Researcher: The surface our minibinder covers is a helical patch on the CPS-53 (KpLE1) prophage protein from Enterobacteriaceae, largely nonpolar with an acidic edge.

The target sequence is: MVFLHGLKFHHQTHEEQIAAAELEKQQLINQANDYMNSKQWPGKAAIGRLKGDELAQYNLWLDYLDALELVDTSGAPDIEWPTPPAVQAR

The 70-residue starting binder is: MSEREKEEIIREMVRLFEARAPGHREAIERFEEWAREFVAENGSDPKISRDWLINNIIRKMRKMLREISQ

Here is the predicted structure of the unmutated complex.
């Protein structure tokens, strides 16, 4: 939404929209990392202890992180955010 | 993170890469070089967790393995 002086309304520039998109991107990345760390998946993967359903879920979350990093925030505010994997194990 | 821990991480990640790309000598060498630089740049930062480092090394490994298979 855009307007000039005389209204108490914040005009977002494209640069401000990009900055907001970068913040959202970083928040999603942080949330994904926090979740994977709470499951100890990276450490388990490094020593070969991640198998079966946990390994499948770890790979889905890594795909999600890869998709997040590919998001081009210069297209703000029209951004299609990737969908995170389900956070609940069956 | 100690220098011993850094070296252990690098060795385990290179071993995993070698297992998935046997005989790809140049790719293995490039991955190890990248991993050593990445751990050197990030592994002493107190805000950076071991799990974060391992995650990003595994992500790079997956990207490089995809490039080999193309």
């Amino acid at each position: 939404m855009v307007f000039l002086h005389g209204l108490k309304f914040h005009h977002q520039t494209h640069e401000e929209q990009i900055a907001a998109a970068e913040l959202e991107k970083q928040q999603l990345i942080n949330q994904a990392n926090d979740y994977m760390n709470s499951k100890q998946w990276p450490g388990k993967a490094a020593i070969g202890r991640l198998k079966g359903d946990e390994l499948a879920q770890y790979n889905l979350w890594l795909d999600y992180l890869d998709a997040l990093e590919l998001v081009d925030t210069s297209g703000a505010p029209d951004i299609e955010w990737p969908t995170p994997p389900a956070v609940q194990a069956r | 993170m100690s220098e011993r821990e850094k070296e252990e991480i690098i060795r385990e990640m290179v071993r995993l890469f070698e297992a998935r790309a046997p005989g790809h000598r140049e790719a293995i060498e490039r991955f190890e070089e990248w991993a050593r630089e990445f751990v050197a740049e990030n592994g002493s930062d107190p805000k950076i967790s071991r799990d974060w480092l391992i995650n990003n090394i595994i992500r790079k490994m997956r990207k490089m393995l995809r490039e080999i298979s193309q």

How do they meet?

Modeller: Every structure and binding effect here is inferred by computation, not measured. The binder's third helix lays Asp51, Ile54, Asn55 and Ile58 across the region of target Pro42, Ala46 and Tyr58, while its Arg59 and Arg62 reach the acidic edge. Each variant is made from, and compared with, the template, meaning the best design so far.

Researcher: What does M13K+D51W+N55Y do to the binder?

Modeller: It ranks far lower. In the template, Met13 on helix 1 contacts target Ala46, Asp51 meets target Pro42, and Asn55 hydrogen-bonds to target Asn33 and Tyr58. The variant cannot be placed reliably. Two new aromatic side chains may crowd the interface, but no mutation can be singled out.

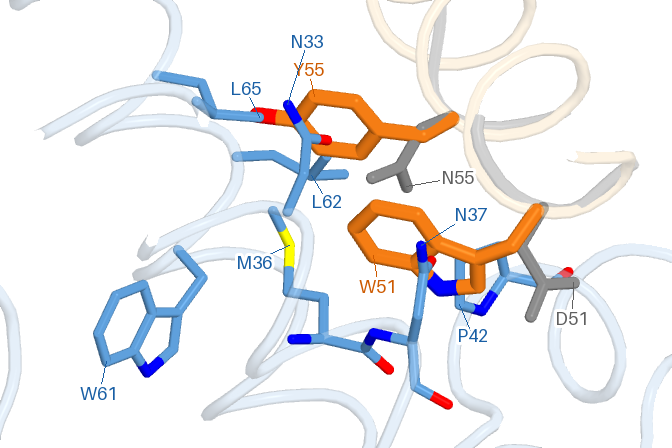
N55Y and D51W overlaid on the template's pose, with old side chains gray, new ones orange, and target residues, including Asn33 and Pro42, blue. These views use one predicted model apiece and draw its polar contacts as dashes; the discussion ignores those that don't recur across predictions.

Researcher: And R62K alone?

Modeller: It is predicted to be very harmful. Binder Arg62 lies against target Leu62 and forms a salt bridge with target Asp63. Lysine keeps the charge, yet leaves the binding mode uncertain, suggesting that arginine's reach or broad guanidinium group matters.

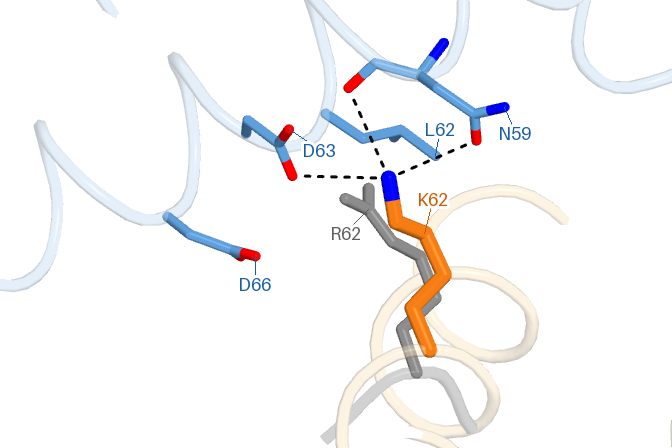
R62K beside target Leu62, Asp63 and Asp66.

Researcher: How about R59N?

Modeller: That comes out far behind in the prediction. Binder Arg59 crosses target Leu62 and Leu65 to pair with target Asp66 and Glu69. Asparagine is short and neutral, probably unable to do either job, and no dependable complex emerges.

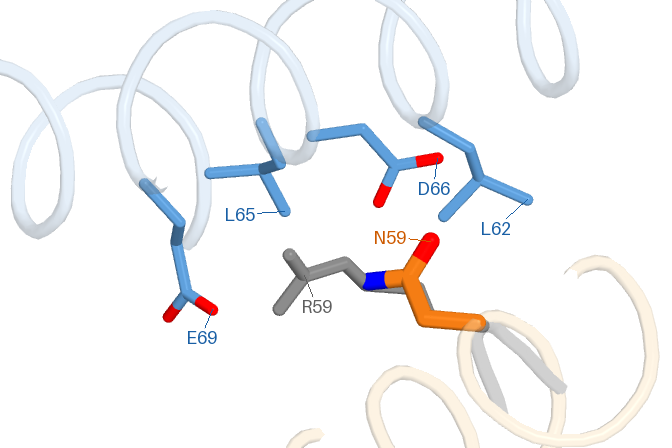
R59N overlaid on the template's pose, near target Leu65, Asp66 and Glu69.

Researcher: What about R59K?

Modeller: It is expected to reduce affinity greatly. Lysine's contacts cannot be assigned, but charge alone seems insufficient. Arginine's forked tip may span the two target carboxylates in a way that neither lysine nor asparagine can.

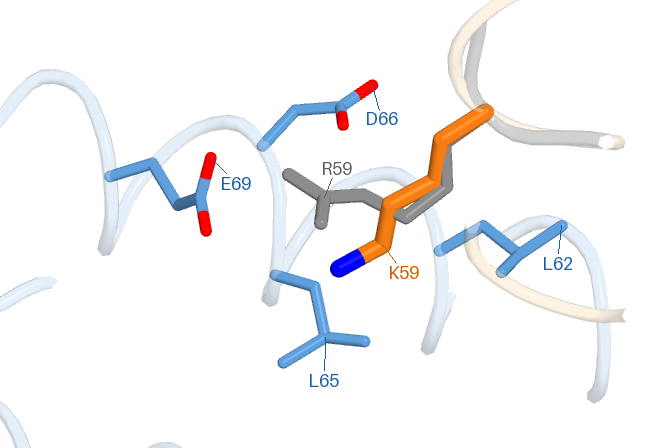
R59K overlaid on the template's pose, facing target Asp66 and Glu69.

Researcher: What happens with R62Y?

Modeller: The variant is far inferior by the score, and its placement is unclear. Tyrosine could in principle cover target Leu62, but cannot form the salt bridge to target Asp63. Together with the lysine result, this suggests that both shape and charge count.

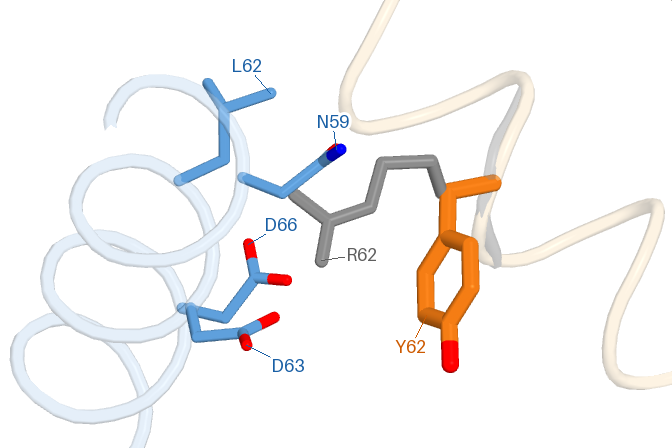
R62Y overlaid on the template's pose, near target Leu62 and Asp63.

Researcher: And W52V?

Modeller: It ranks far higher and becomes the template. On helix 3, Trp52 only grazes target Asn33 and Asn37, whereas Val52 settles against that Asn33. A compact side chain plausibly fits this polar rim more easily than a bulky indole.

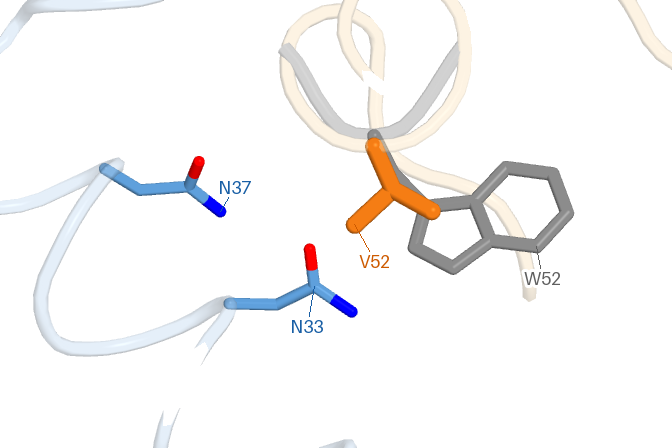
W52V beside target Asn33 and Asn37.

Researcher: How does V52W+I57L+I58H fare?

Modeller: It comes out far behind, without a trustworthy predicted arrangement. It undoes the valuable valine and puts a more polar histidine where binder Ile58 meets target Tyr58. Binder Ile57 has no consistent target contact. The reversal could explain the drop, so histidine's own cost is unknown.

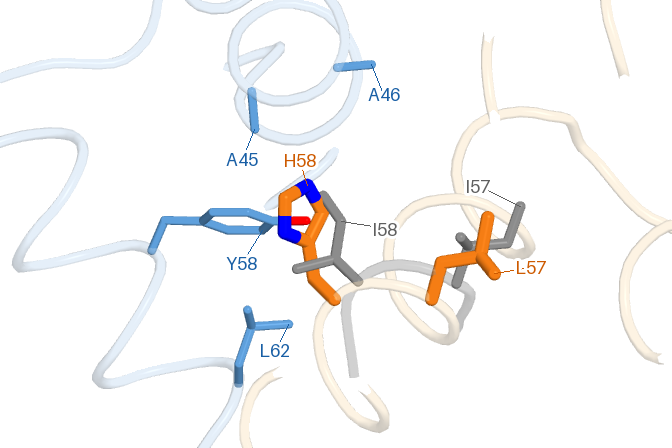
I58H and I57L with target Ala45, Tyr58 and Leu62.

Researcher: What of E12K+R59K+R62P?

Modeller: This is predicted to be severely harmful. Binder Glu12 only brushes target Ala46, but both arginines that pair with the acidic edge are replaced, and proline may distort helix 3. The new contacts are unresolved.

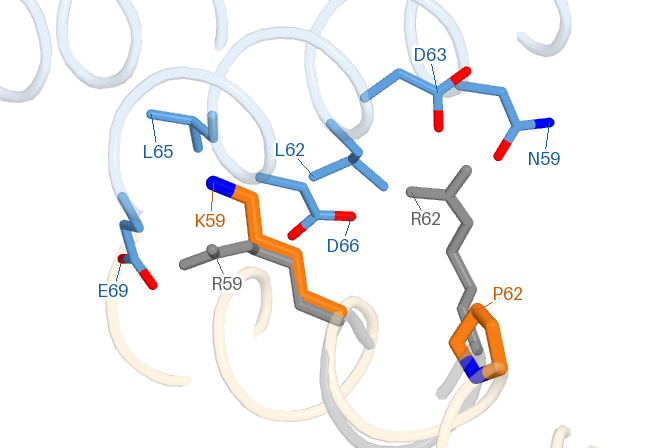
R59K and R62P overlaid on the template's pose, near target Asp63, Asp66 and Glu69.

Researcher: And L16M+R50A+R62V?

Modeller: It ranks much lower, and the binder shifts. Val62 contacts target Tyr58 and Leu62 but loses the Asp63 salt bridge. Met16 rests on target Ala46, which Leu16 only skimmed, while position 50 stays out of steady contact. Binder Arg20 gains a hydrogen bond to the target's Ala45 backbone and contact with its Gly48, and binder Asn55 bonds to target Asn37. However, binder Met13 leaves target Ala46, and Asp51 leaves target Asn37 and Pro42. The gains apparently cannot repay the losses.

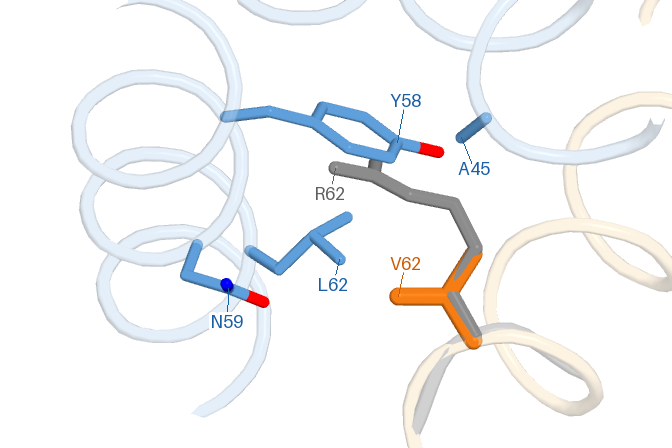
R62V near target Tyr58 and Leu62, with the old binder overlaid on the new pose.

Researcher: What does L16V+I54L+R59N give?

Modeller: It is expected to reduce affinity sharply, and yields no reliable geometry. Binder Leu16 is peripheral, while Ile54 fits against target Pro42 and Ala46, where leucine's different branching might matter. R59N is already damaging alone, so the other two cannot be judged.

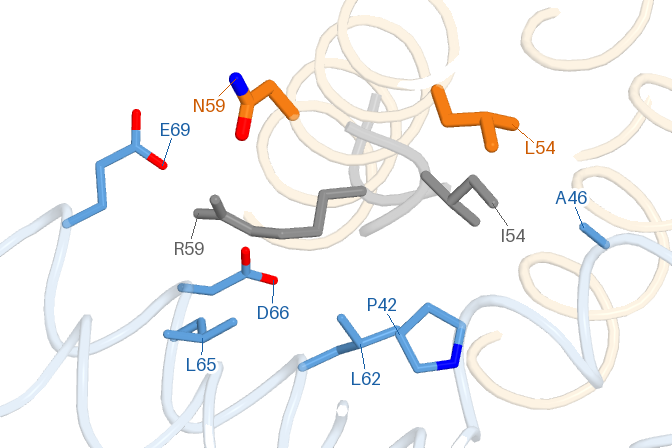
R59N and I54L with target Pro42, Ala46, Asp66 and Glu69.

Researcher: How about E12A+R20L+K63R?

Modeller: That is predicted to be helpful, and all three join Val52 in the template. Arg63 on helix 3 forms a salt bridge with target Asp66, where Lys63 had no steady partner, and binder Ile58 gains contact with target Ala45. On helix 1, Ala12 grazes target Ala46 as glutamate did, and position 20 has no lasting contact either way. The new bridge is a plausible cause, though no variant isolates it.

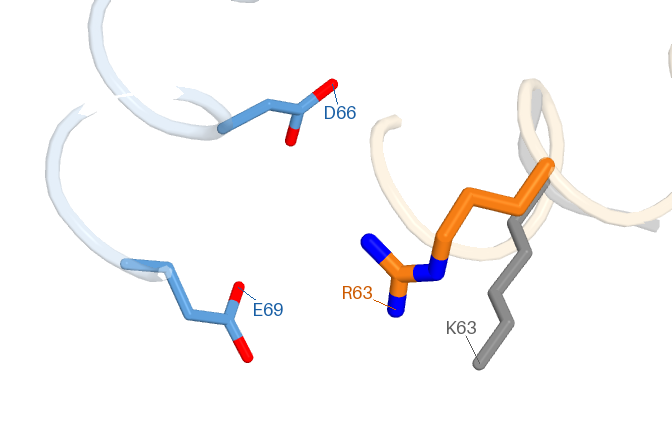
K63R beside target Asp66 and Glu69.

Researcher: And E29A?

Modeller: It is predicted to be harmless, ranking about level, and is not carried forward. Neither glutamate nor alanine at this helix 2 position holds on to the target, which may explain the indifference.

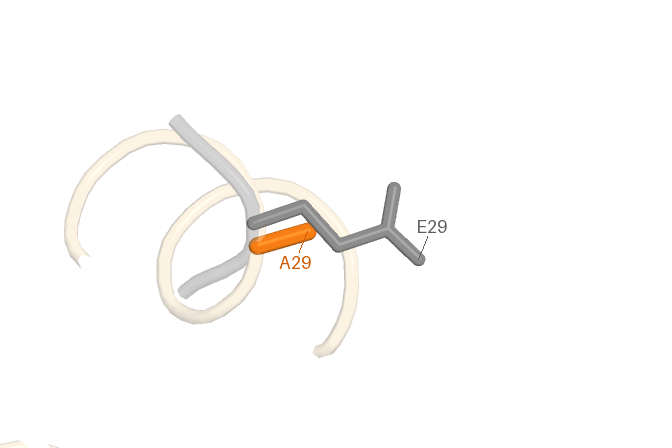
E29A, with no target residue close enough to draw.

Researcher: What happens with D51Q+N55F+I58Y?

Modeller: It is much inferior by the score. The template's Asp51 contacts target Asn37 and Pro42, and its Ile58 sits against target Ala45 and Tyr58. Phenylalanine cannot make Asn55's side-chain hydrogen bonds, and two added rings may overfill the space, though the modelled complex is too uncertain to confirm that.

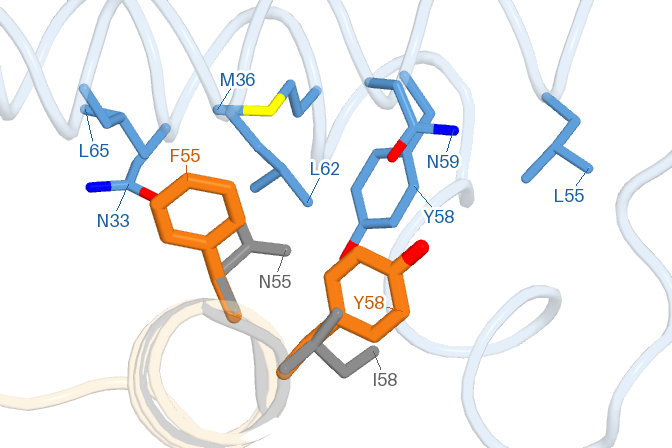
N55F and I58Y overlaid on the template's pose, near target Asn33, Tyr58 and Leu62.

Researcher: What about D51G+N55D+R59K?

Modeller: It falls far behind in the prediction, with no settled placement. Glycine removes the side chain beside target Pro42 and may loosen the helix. Aspartate resembles binder Asn55 in shape, but its charged side chain cannot donate hydrogen bonds. R59K, costly alone, could also account for the result.

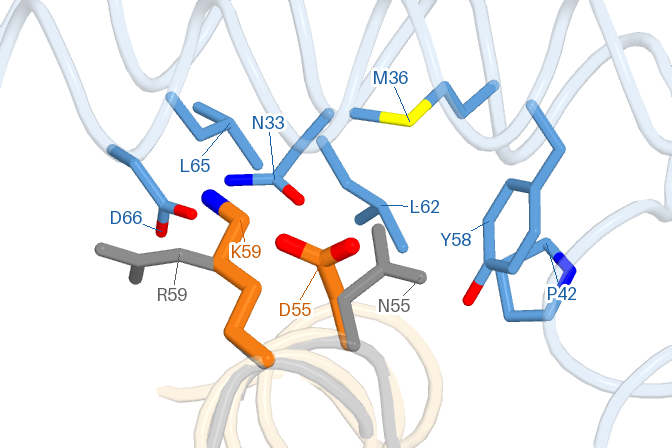
N55D and R59K overlaid on the template's pose, near target Asn33, Tyr58 and Asp66.

Researcher: And N55I+R63P+R66Q?

Modeller: This ranks far lower. Isoleucine lacks the amide that bonds to target Asn33 and Tyr58, while proline removes Arg63's bridge to target Asp66 and may kink the helix. Binder Arg66 makes only glancing contact with that aspartate. Where the replacements sit is unclear.

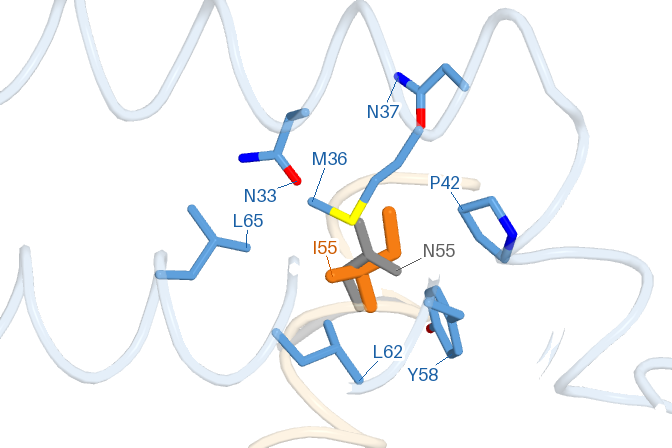
N55I overlaid on the template's pose, near target Asn33, Pro42 and Tyr58.

Researcher: How does N55M+R59S+R66E do?

Modeller: It is expected to reduce affinity by a wide margin. Binder Asn55's amide and Arg59's salt bridges are gone, and the new glutamate may be repelled by target Asp66. No credible binding mode appears, and the three effects cannot be separated.

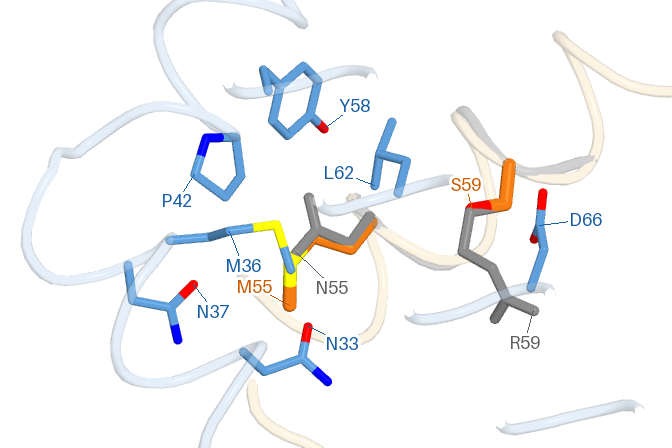
N55M and R59S overlaid on the template's pose, near target Asn33, Tyr58 and Asp66.

Researcher: What of I54V+R59N+R62K?

Modeller: It is predicted to be very harmful, with its contacts undetermined. Valine offers less surface to target Pro42 and Ala46. Both arginine mutations are damaging individually, and the template's Arg62 now pairs with target Asp66 as well as Asp63, so lost salt bridges are the likely explanation.

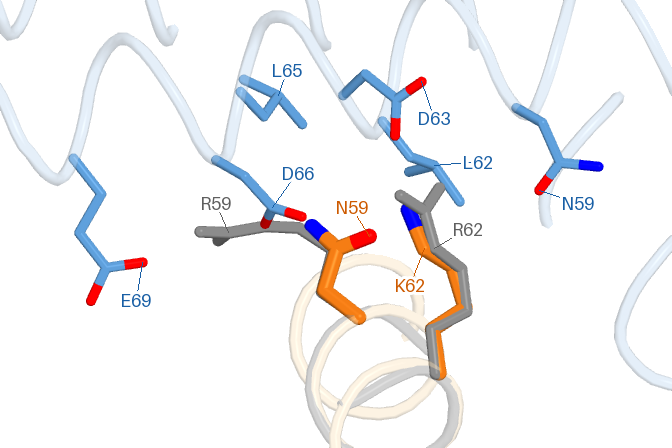
R62K and R59N overlaid on the template's pose, near target Asp63, Asp66 and Glu69.

Researcher: Which design is best overall?

Modeller: The one carrying E12A+R20L+W52V+K63R, which ranks far higher than the start and has a confidently predicted interface.

Its sequence is: MSEREKEEIIRAMVRLFEALAPGHREAIERFEEWAREFVAENGSDPKISRDVLINNIIRKMRRMLREISQ

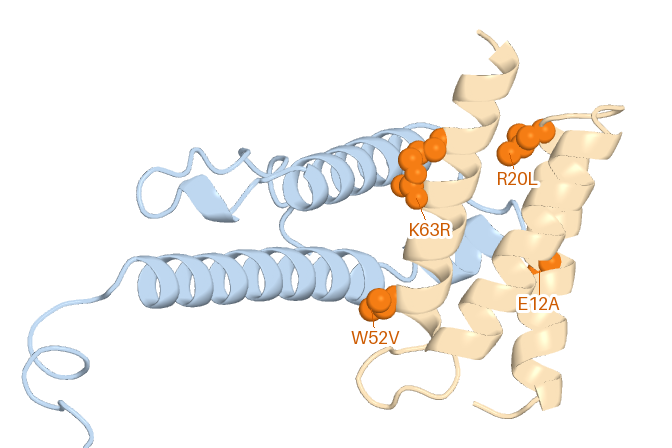
The whole final complex, target pale blue and binder pale orange, with side chains that differ from the start as orange spheres.

Researcher: So what does this target want from a binder?

Modeller: The predictions favor arginines at binder positions 59 and 62, lying across target Leu62 and pairing with the acidic edge of Asp63, Asp66 and Glu69. Even lysine substitutes poorly. Another arginine at 63 may reinforce that network, and position 52 does much better with compact valine than with tryptophan beside target Asn33.

The favored design also keeps nonpolar Met13, Ile54 and Ile58 over target Pro42, Ala45, Ala46 and Tyr58, Asp51 against target Asn37 and Pro42, and Asn55 hydrogen-bonded to target Asn33 and Tyr58. Those binder positions change only in combinations, so their individual needs are less certain. The predictions argue most clearly against replacing Arg59 or Arg62, and more tentatively against bulky rings, proline or glycine along the binding face of helix 3.